The target was a rhodanese domain-containing protein from Prolixibacteraceae.

Target sequence: MVAAVKQEIDELDAEGFHEQYVEGLKSRKPGYILIDVRTEDEYRDGHIPGAYLVQRGVLESHIEKETVWEGFHNALPKKTDTIILYCRSGSRSALAAKSLNMLGYEHVYSLNGGWKAWHEAYPKLERF

Starting nanobody (VHH), numbered sequentially along the chain: EVQLVESGGGLVQAGGSLRLSCVASGISISYTYNAWYRQPPGNERDWVATIDDPWTNYADSVKGRFTVSRDNAKNTLYLQMNSLEPEDTATYYCWDQPSQIWGQGTLVTVSS

The two are predicted to dock like this:
Amino acid sequence: MVAAVKQEIDELDAEGFHEQYVEGLKSRKPGYILIDVRTEDEYRDGHIPGAYLVQRGVLESHIEKETVWEGFHNALPKKTDTIILYCRSGSRSALAAKSLNMLGYEHVYSLNGGWKAWHEAYPKLERF
Amino acid sequence: EVQLVESGGGLVQAGGSLRLSCVASGISISYTYNAWYRQPPGNERDWVATIDDPWTNYADSVKGRFTVSRDNAKNTLYLQMNSLEPEDTATYYCWDQPSQIWGQGTLVTVSS
Repeated sequence: MVAAVKQEIDELDAEGFHEQYVEGLKSRKPGYILIDVRTEDEYRDGHIPGAYLVQRGVLESHIEKETVWEGFHNALPKKTDTIILYCRSGSRSALAAKSLNMLGYEHVYSLNGGWKAWHEAYPKLERF
Repeated sequence: EVQLVESGGGLVQAGGSLRLSCVASGISISYTYNAWYRQPPGNERDWVATIDDPWTNYADSVKGRFTVSRDNAKNTLYLQMNSLEPEDTATYYCWDQPSQIWGQGTLVTVSS
């Protein structure tokens, strides 16, 4: 089931996302909205810098809720924004990417391998 | 019990400085997405600044004057406020994005 969903959505691997991360640092503005769809406990144990926690179970109801996004430049994610989703290993975020595609978000990516792949490749960047 | 407690507010002359603190207990705010907000008298709560290192961001009205920082060892968020203006008068609140918990606020009054 997840394998079939991955064929219907776009993915980035850890290296591809890292290129976007570095570009954001150079320009002092990330070119993406990074969403961690894990639990609060997982987030606090370690997360990708700049990630906004929107847990998988509330993603669809919170993505358009202004109060959730106020600290993110006082703006909701636009349908045309680049949105990168991740979870622990990529399964939850692949399903979440399909959900956002169905809601009309045009540039949604799931991070293949999730937090695990990122942490393995870039262990020093998890804690800025 | 989980709470965020702001302190450091008070009365200050225009052009002056204050440093606000927000101490978290019951949760860790180390390396998390945190923000400062303010509510001017009789107005809605406005966003001021956000931190999740290396990323920081500021409302246009405070850029260059305010600096958000965090001491992860002390579980404390800071807002350094310089070149204060009467329009900065507000109750200042800290906020933890993952838990969506607010502090109770600290009043800053900037007199001309």

Every structure and binding outcome here came from computational prediction, and none was measured.

## Trial 1: P54L and P98V

Combining P54L in CDR2 with P98V in CDR3 was predicted to diminish binding relative to the starting design, the first baseline. Leucine kept P54's packing against target L25 and P49 and added G50. Valine likewise kept P98's contacts with target E40, Y43 and R44 and added L53. Elsewhere, however, binder W55 lost target Y21 and G24, and binder N57 lost its hydrogen bond to target H73. Removing prolines may have loosened the loops, though neither substitution could be blamed individually.

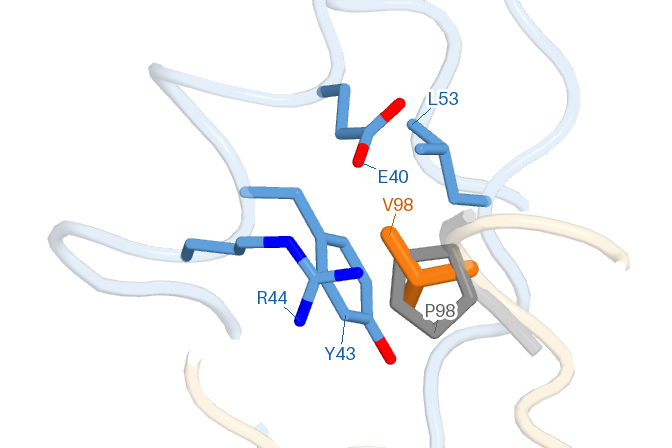
P98V with target E40, Y43, R44 and L53, showing the old side chain in gray, the new one in orange and target residues in blue. The close-ups each come from a single predicted structure, whose polar contacts are dashed; some don't hold up in repeat predictions, and the text doesn't count them.

## Trial 2: D53G

D53G in CDR2 was predicted to be neutral, so the baseline stayed. The aspartate had only grazed target P49, and glycine only grazed target F128. Binder Y33 and Y37 gained hydrogen bonds to target E70, while Y37 and N57 lost theirs to target G71 and H73. In this pose, the aspartate apparently contributed little.

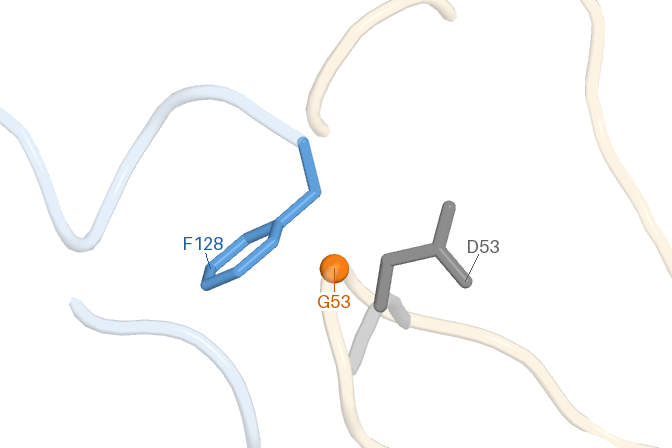
D53G with target F128.

## Trial 3: N34L and D52E

With N34L in CDR1 and D52E in CDR2, predicted affinity fell. Position 34 had no stable target contact as either residue. Binder D52 had hydrogen-bonded to target H47 and the backbone of G50, whereas glutamate merely brushed P30 and G50. Binder W55 also traded target L25 for K29. Glutamate carries the same charge on a longer side chain, which may have placed the carboxylate beyond its partners.

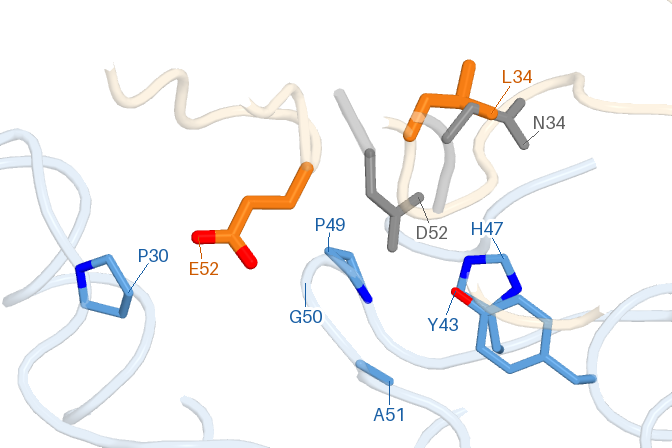
D52E and N34L with target residues including P30, H47, P49 and G50.

## Trial 4: N34L

On its own, N34L in CDR1 was predicted to boost binding, and it entered the baseline. Leucine made no lasting target contact either. Nearby, binder T32 exchanged packing against target Y43 for a hydrogen bond to R44, and binder S28 lost its backbone bond to that arginine. These changes did not clearly explain the gain, although leucine may have supported CDR1 from within the nanobody. The comparison also identified D52E as the liability in trial 3.

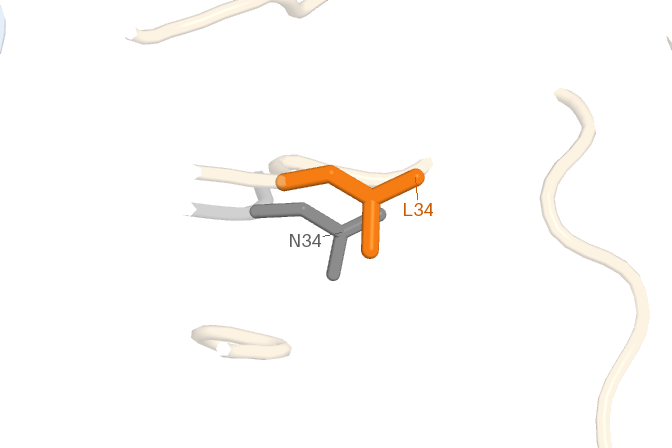
N34L, with no target residue close enough to be drawn.

## Trial 5: D52N and S99T

The pairing of D52N in CDR2 and S99T in CDR3 was predicted to be deleterious. Asparagine still hydrogen-bonded to the backbone of target G50, but gave up the aspartate's bond to H47 and its packing against H47, P49 and F72. Binder W55 also lost its hold on target P49. Position 99 stayed at the fringe of target E40 and R44. The contacts thus pointed toward position 52, where an amide may be a poor stand-in for a carboxylate, but the substitutions were not separated.

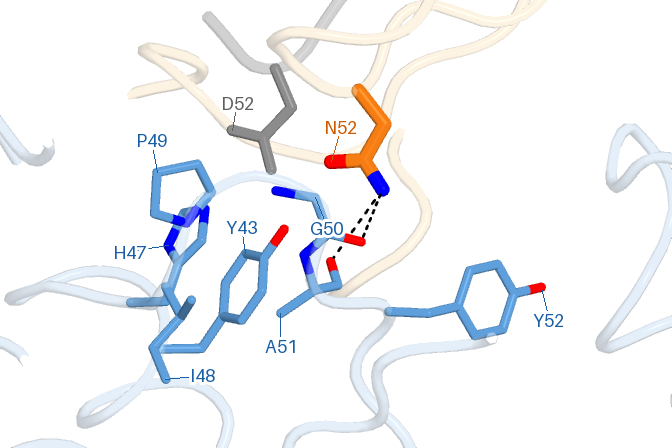
D52N with target residues including H47, P49 and G50.

## Trial 6: D52S and N57G

Predicted affinity fell when CDR2 received D52S and N57G together. Serine retained only the packing against target F72, with no hydrogen bond to H47 or G50. Binder N57 had also rested against F72, which glycine scarcely reached. Binder P54 and W55 lost target P49 and L25, respectively. Shortening both side chains plausibly left the loop with less support.

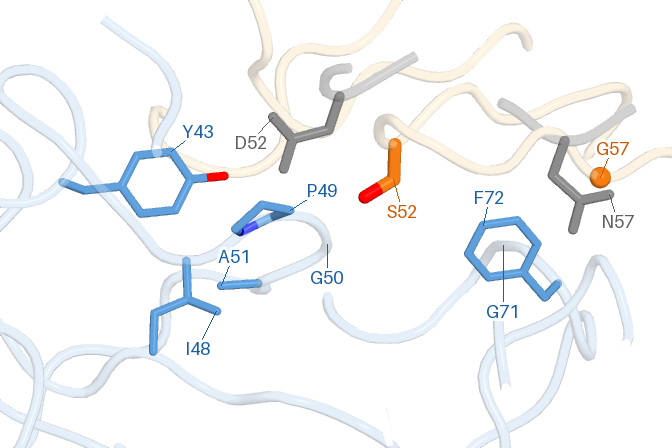
D52S and N57G with target residues including P49, G50 and F72.

## Trial 7: T56D and N57L

Introducing T56D and N57L into CDR2 raised predicted affinity, and both joined N34L in the baseline. T56 had only skimmed target F72, but aspartate formed a salt bridge and a backbone hydrogen bond with target R28. Leucine preserved N57's packing against F72 and also lay against R28. Binder P54 additionally reached target E126, and binder W95 reached E70.

An arginine offers a positive tip and a nonpolar stem, so an acid beside a hydrophobic residue could suit both parts. Neither substitution was tested alone, so the credit belonged to the pair.

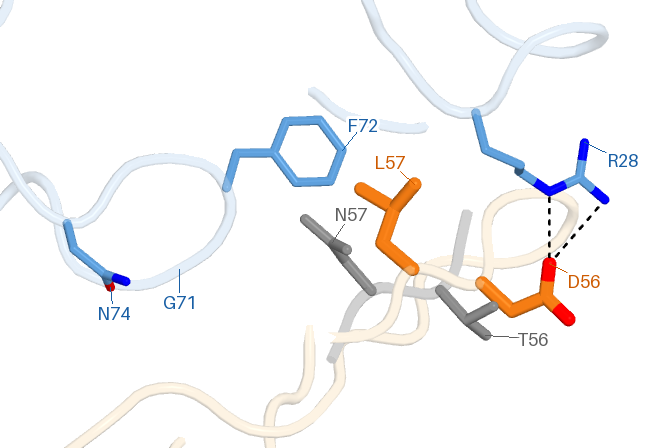
T56D and N57L with target R28, G71, F72 and N74.

## Trial 8: Y31R and S99R

Y31R in CDR1 together with S99R in CDR3 was predicted to diminish binding sharply. Both original residues had been peripheral in this baseline. Binder R31 made a backbone hydrogen bond to target H47, and R99 formed a salt bridge with target E40 but also sat close to the positive R44. That target arginine lost its salt bridge to binder D96, its hydrogen bond to T32 and its packing with I27. Charge repulsion may have cost more than the new bridge supplied, although Y31R could also have contributed.

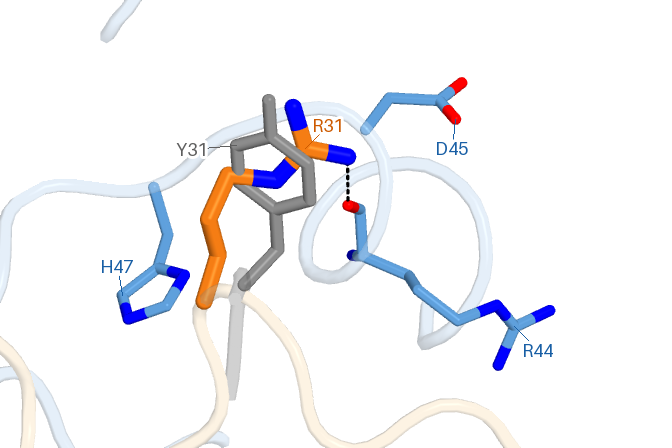
Y31R with target R44, D45 and H47.

## Trial 9: D52T and L57I

Predicted affinity dropped steeply with D52T and L57I, both in CDR2. The variant could not be placed reliably on the target, so its contacts were unknown. In the baseline, D52 bonded to target H47 and G50, while L57 lay against target R28 and F72. Threonine lacks the carboxylate, and both new residues branch close to the backbone, which might have strained the loop.

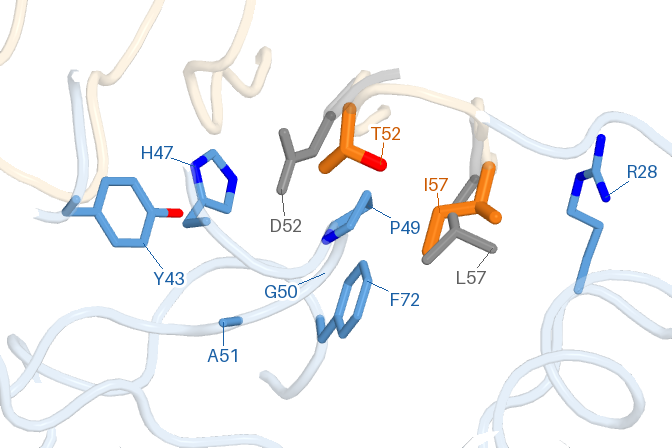
D52T and L57I laid onto the baseline pose, with target residues including R28, H47, G50 and F72.

## Trial 10: Y33H and P98V

Y33H in CDR1, combined with P98V in CDR3, was predicted to be deleterious. Tyrosine had packed against target G50, Y52 and F72 and hydrogen-bonded to the F72 backbone. Histidine kept only Y52 and bonded to the backbone of target A51 instead, suggesting that the smaller ring could not span this surface. Valine retained P98's contacts with target Y43, R44 and L53 and added E40. As in trial 1, its own effect was unresolved.

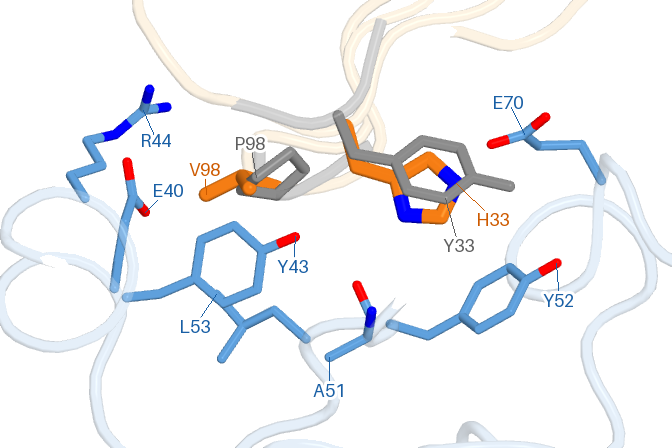
Y33H and P98V with target residues including Y43, R44, A51, Y52 and L53.

## Trial 11: D96E

Predicted affinity was essentially unchanged by D96E in CDR3, and the baseline was kept. Glutamate maintained the salt bridge to target R44 and no longer sat near the like-charged target E40. Binder W95 gained packing against target Y52 and G71, but binder T32 lost its bond to R44 and Y37 lost target E70. The gains and losses seemingly balanced, and a flexible arginine partner may accommodate either acid.

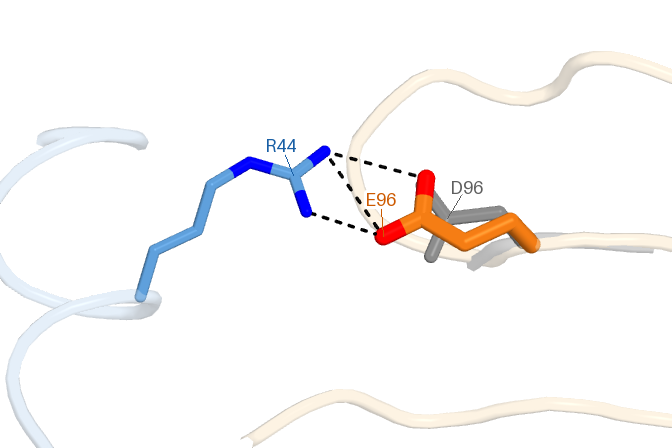
D96E with target R44.

## Trial 12: D52N and D53S

The CDR2 substitutions D52N and D53S produced a large fall in predicted affinity. Asparagine again kept target G50 while losing H47 and P49. Binder D53, marginal in trial 2, had by now come to pack against target L125 and form a salt bridge with R127. Serine replaced these with a backbone-to-backbone hydrogen bond to G50. The pose shifted, and binder P54 and W55 lost contacts with target E126 and P49, respectively. Removing adjacent acids may have unseated the loop, though their shares were unknown.

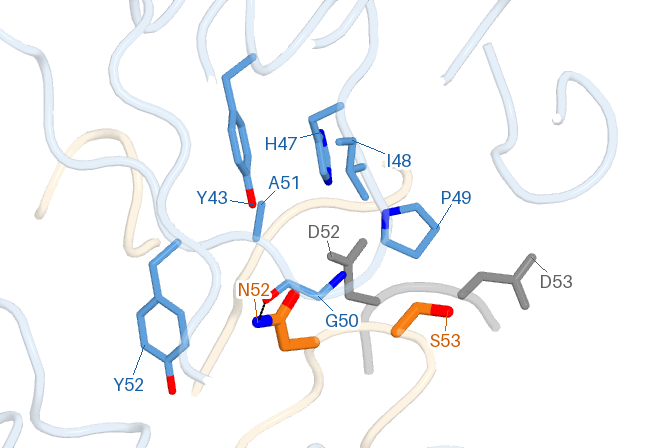
D52N and D53S with target residues including H47, P49 and G50.

## Trial 13: D52S

D52S alone in CDR2 was predicted to be strongly deleterious. No dependable pose emerged, so serine's contacts could not be described. It was probably too short to replace the aspartate's hydrogen bonds to target H47 and G50, consistent with trial 6. Here, no second substitution could account for the loss.

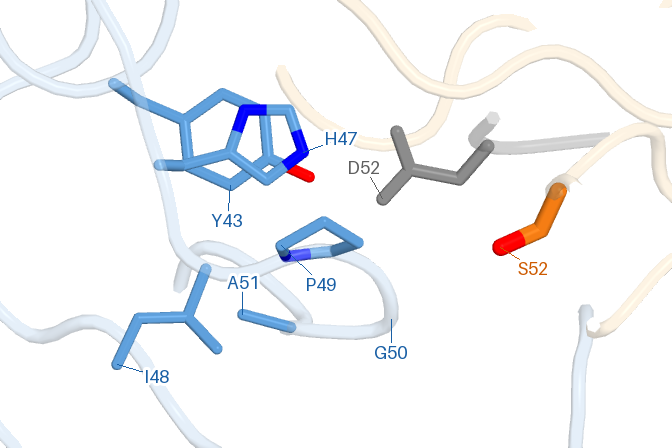
D52S laid onto the baseline pose, with target residues including H47, P49 and G50.

## Trial 14: Q97W

After Q97W in CDR3, predicted affinity fell markedly. Glutamine had rested against target Y52 while hydrogen-bonding to the backbone of L53. The variant's placement was too uncertain to assign new contacts. A bulky, rigid indole may have been unable to fit where a slender amide reached the target backbone.

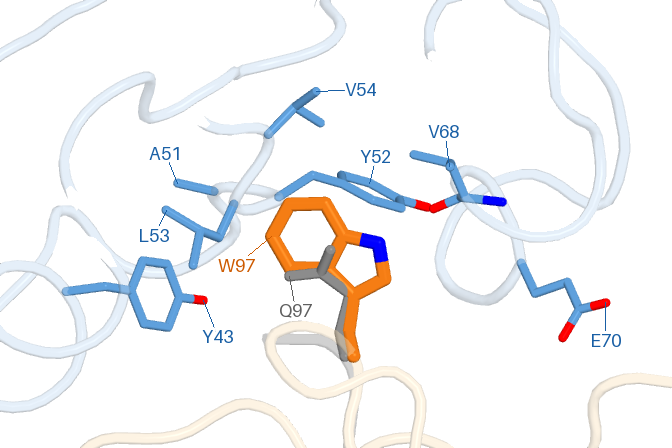
Q97W laid onto the baseline pose, with target residues including Y52, L53 and V68.

## Trial 15: D52E

By itself, D52E in CDR2 was predicted to diminish binding greatly. Glutamate packed against target G50 but lost the aspartate's hydrogen bonds to H47 and G50 and its packing with H47 and P49. Binder Y33 and P54 also lost target G50 and P49, respectively. Charge alone was evidently insufficient. Together with the asparagine and serine variants, this suggested that the site needed both a carboxylate and aspartate's particular reach.

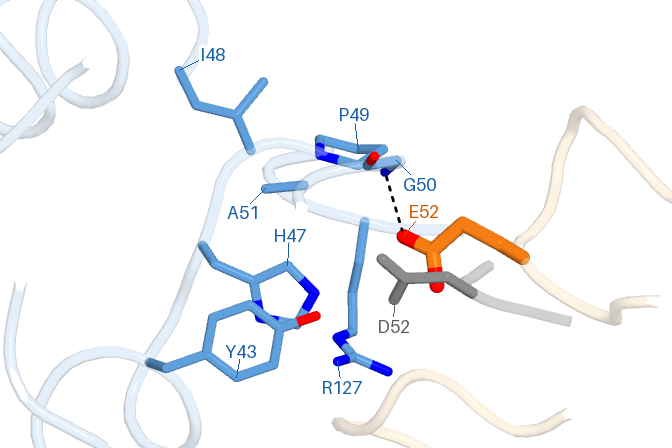
D52E with target residues including H47, P49, G50 and R127.

## Trial 16: P54L

P54L alone in CDR2 lowered predicted affinity substantially. Leucine kept target L25 and P49 and exchanged E126 for Y21. Binder W55 lost Y21, as it had in trial 1, and binder D52 stopped packing against target H47 and P49. Proline's compact, constrained ring probably positioned these neighbors, while leucine may have competed with W55 for space.

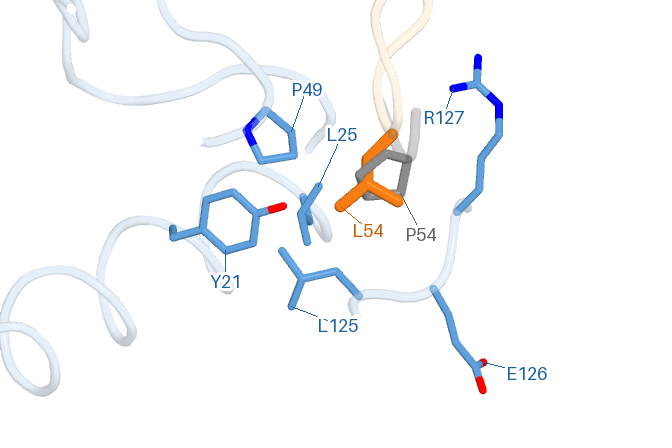
P54L with target residues including Y21, L25, P49 and E126.

## What the target wants from a binder

The best design was the trial 7 baseline, carrying N34L, T56D and N57L. It had a confidently modelled interface and far higher predicted affinity than the starting nanobody.

Final sequence: EVQLVESGGGLVQAGGSLRLSCVASGISISYTYLAWYRQPPGNERDWVATIDDPWDLYADSVKGRFTVSRDNAKNTLYLQMNSLEPEDTATYYCWDQPSQIWGQGTLVTVSS

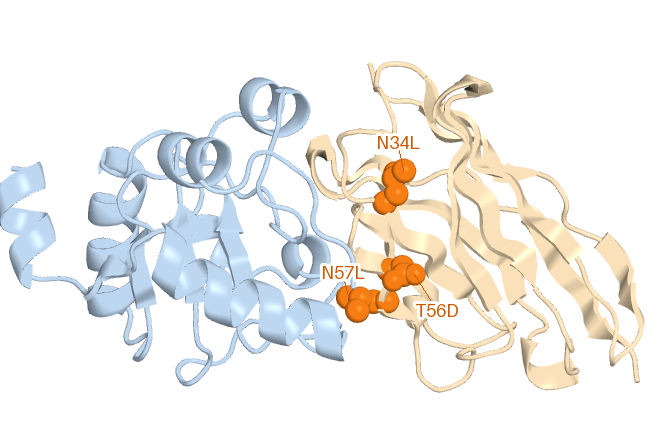
The whole final complex, with the target in pale blue, the binder in pale orange and side chains that differ from the start as orange spheres.

The predictions favored a precisely shaped CDR2. Position 52 called for aspartate against target H47 and G50, and every variant replacing it lowered predicted affinity. Proline was preferred at 54, beside W55, which was never varied but covered target Y21, G24, L25, P30 and P49. Aspartate at 56 and leucine at 57 were favored as a pair against target R28 and F72. Binder D53 paired with target R127 in the final model, though its importance was not isolated there.

Outside CDR2, the predictions favored leucine at 34, despite its lack of direct contact, and glutamine at 97 against target Y52 and L53. Either acid at 96 could serve target R44. Tyrosine at 33 and proline at 98 looked worth keeping, on the weaker evidence of combined substitutions.

The predictions argued against changing the length or charge at 52, putting leucine at 54 or tryptophan at 97, and, more tentatively, adding positive charge near target R44. A new contact was a poor guide to predicted affinity when it came at the expense of those that neighboring residues already made.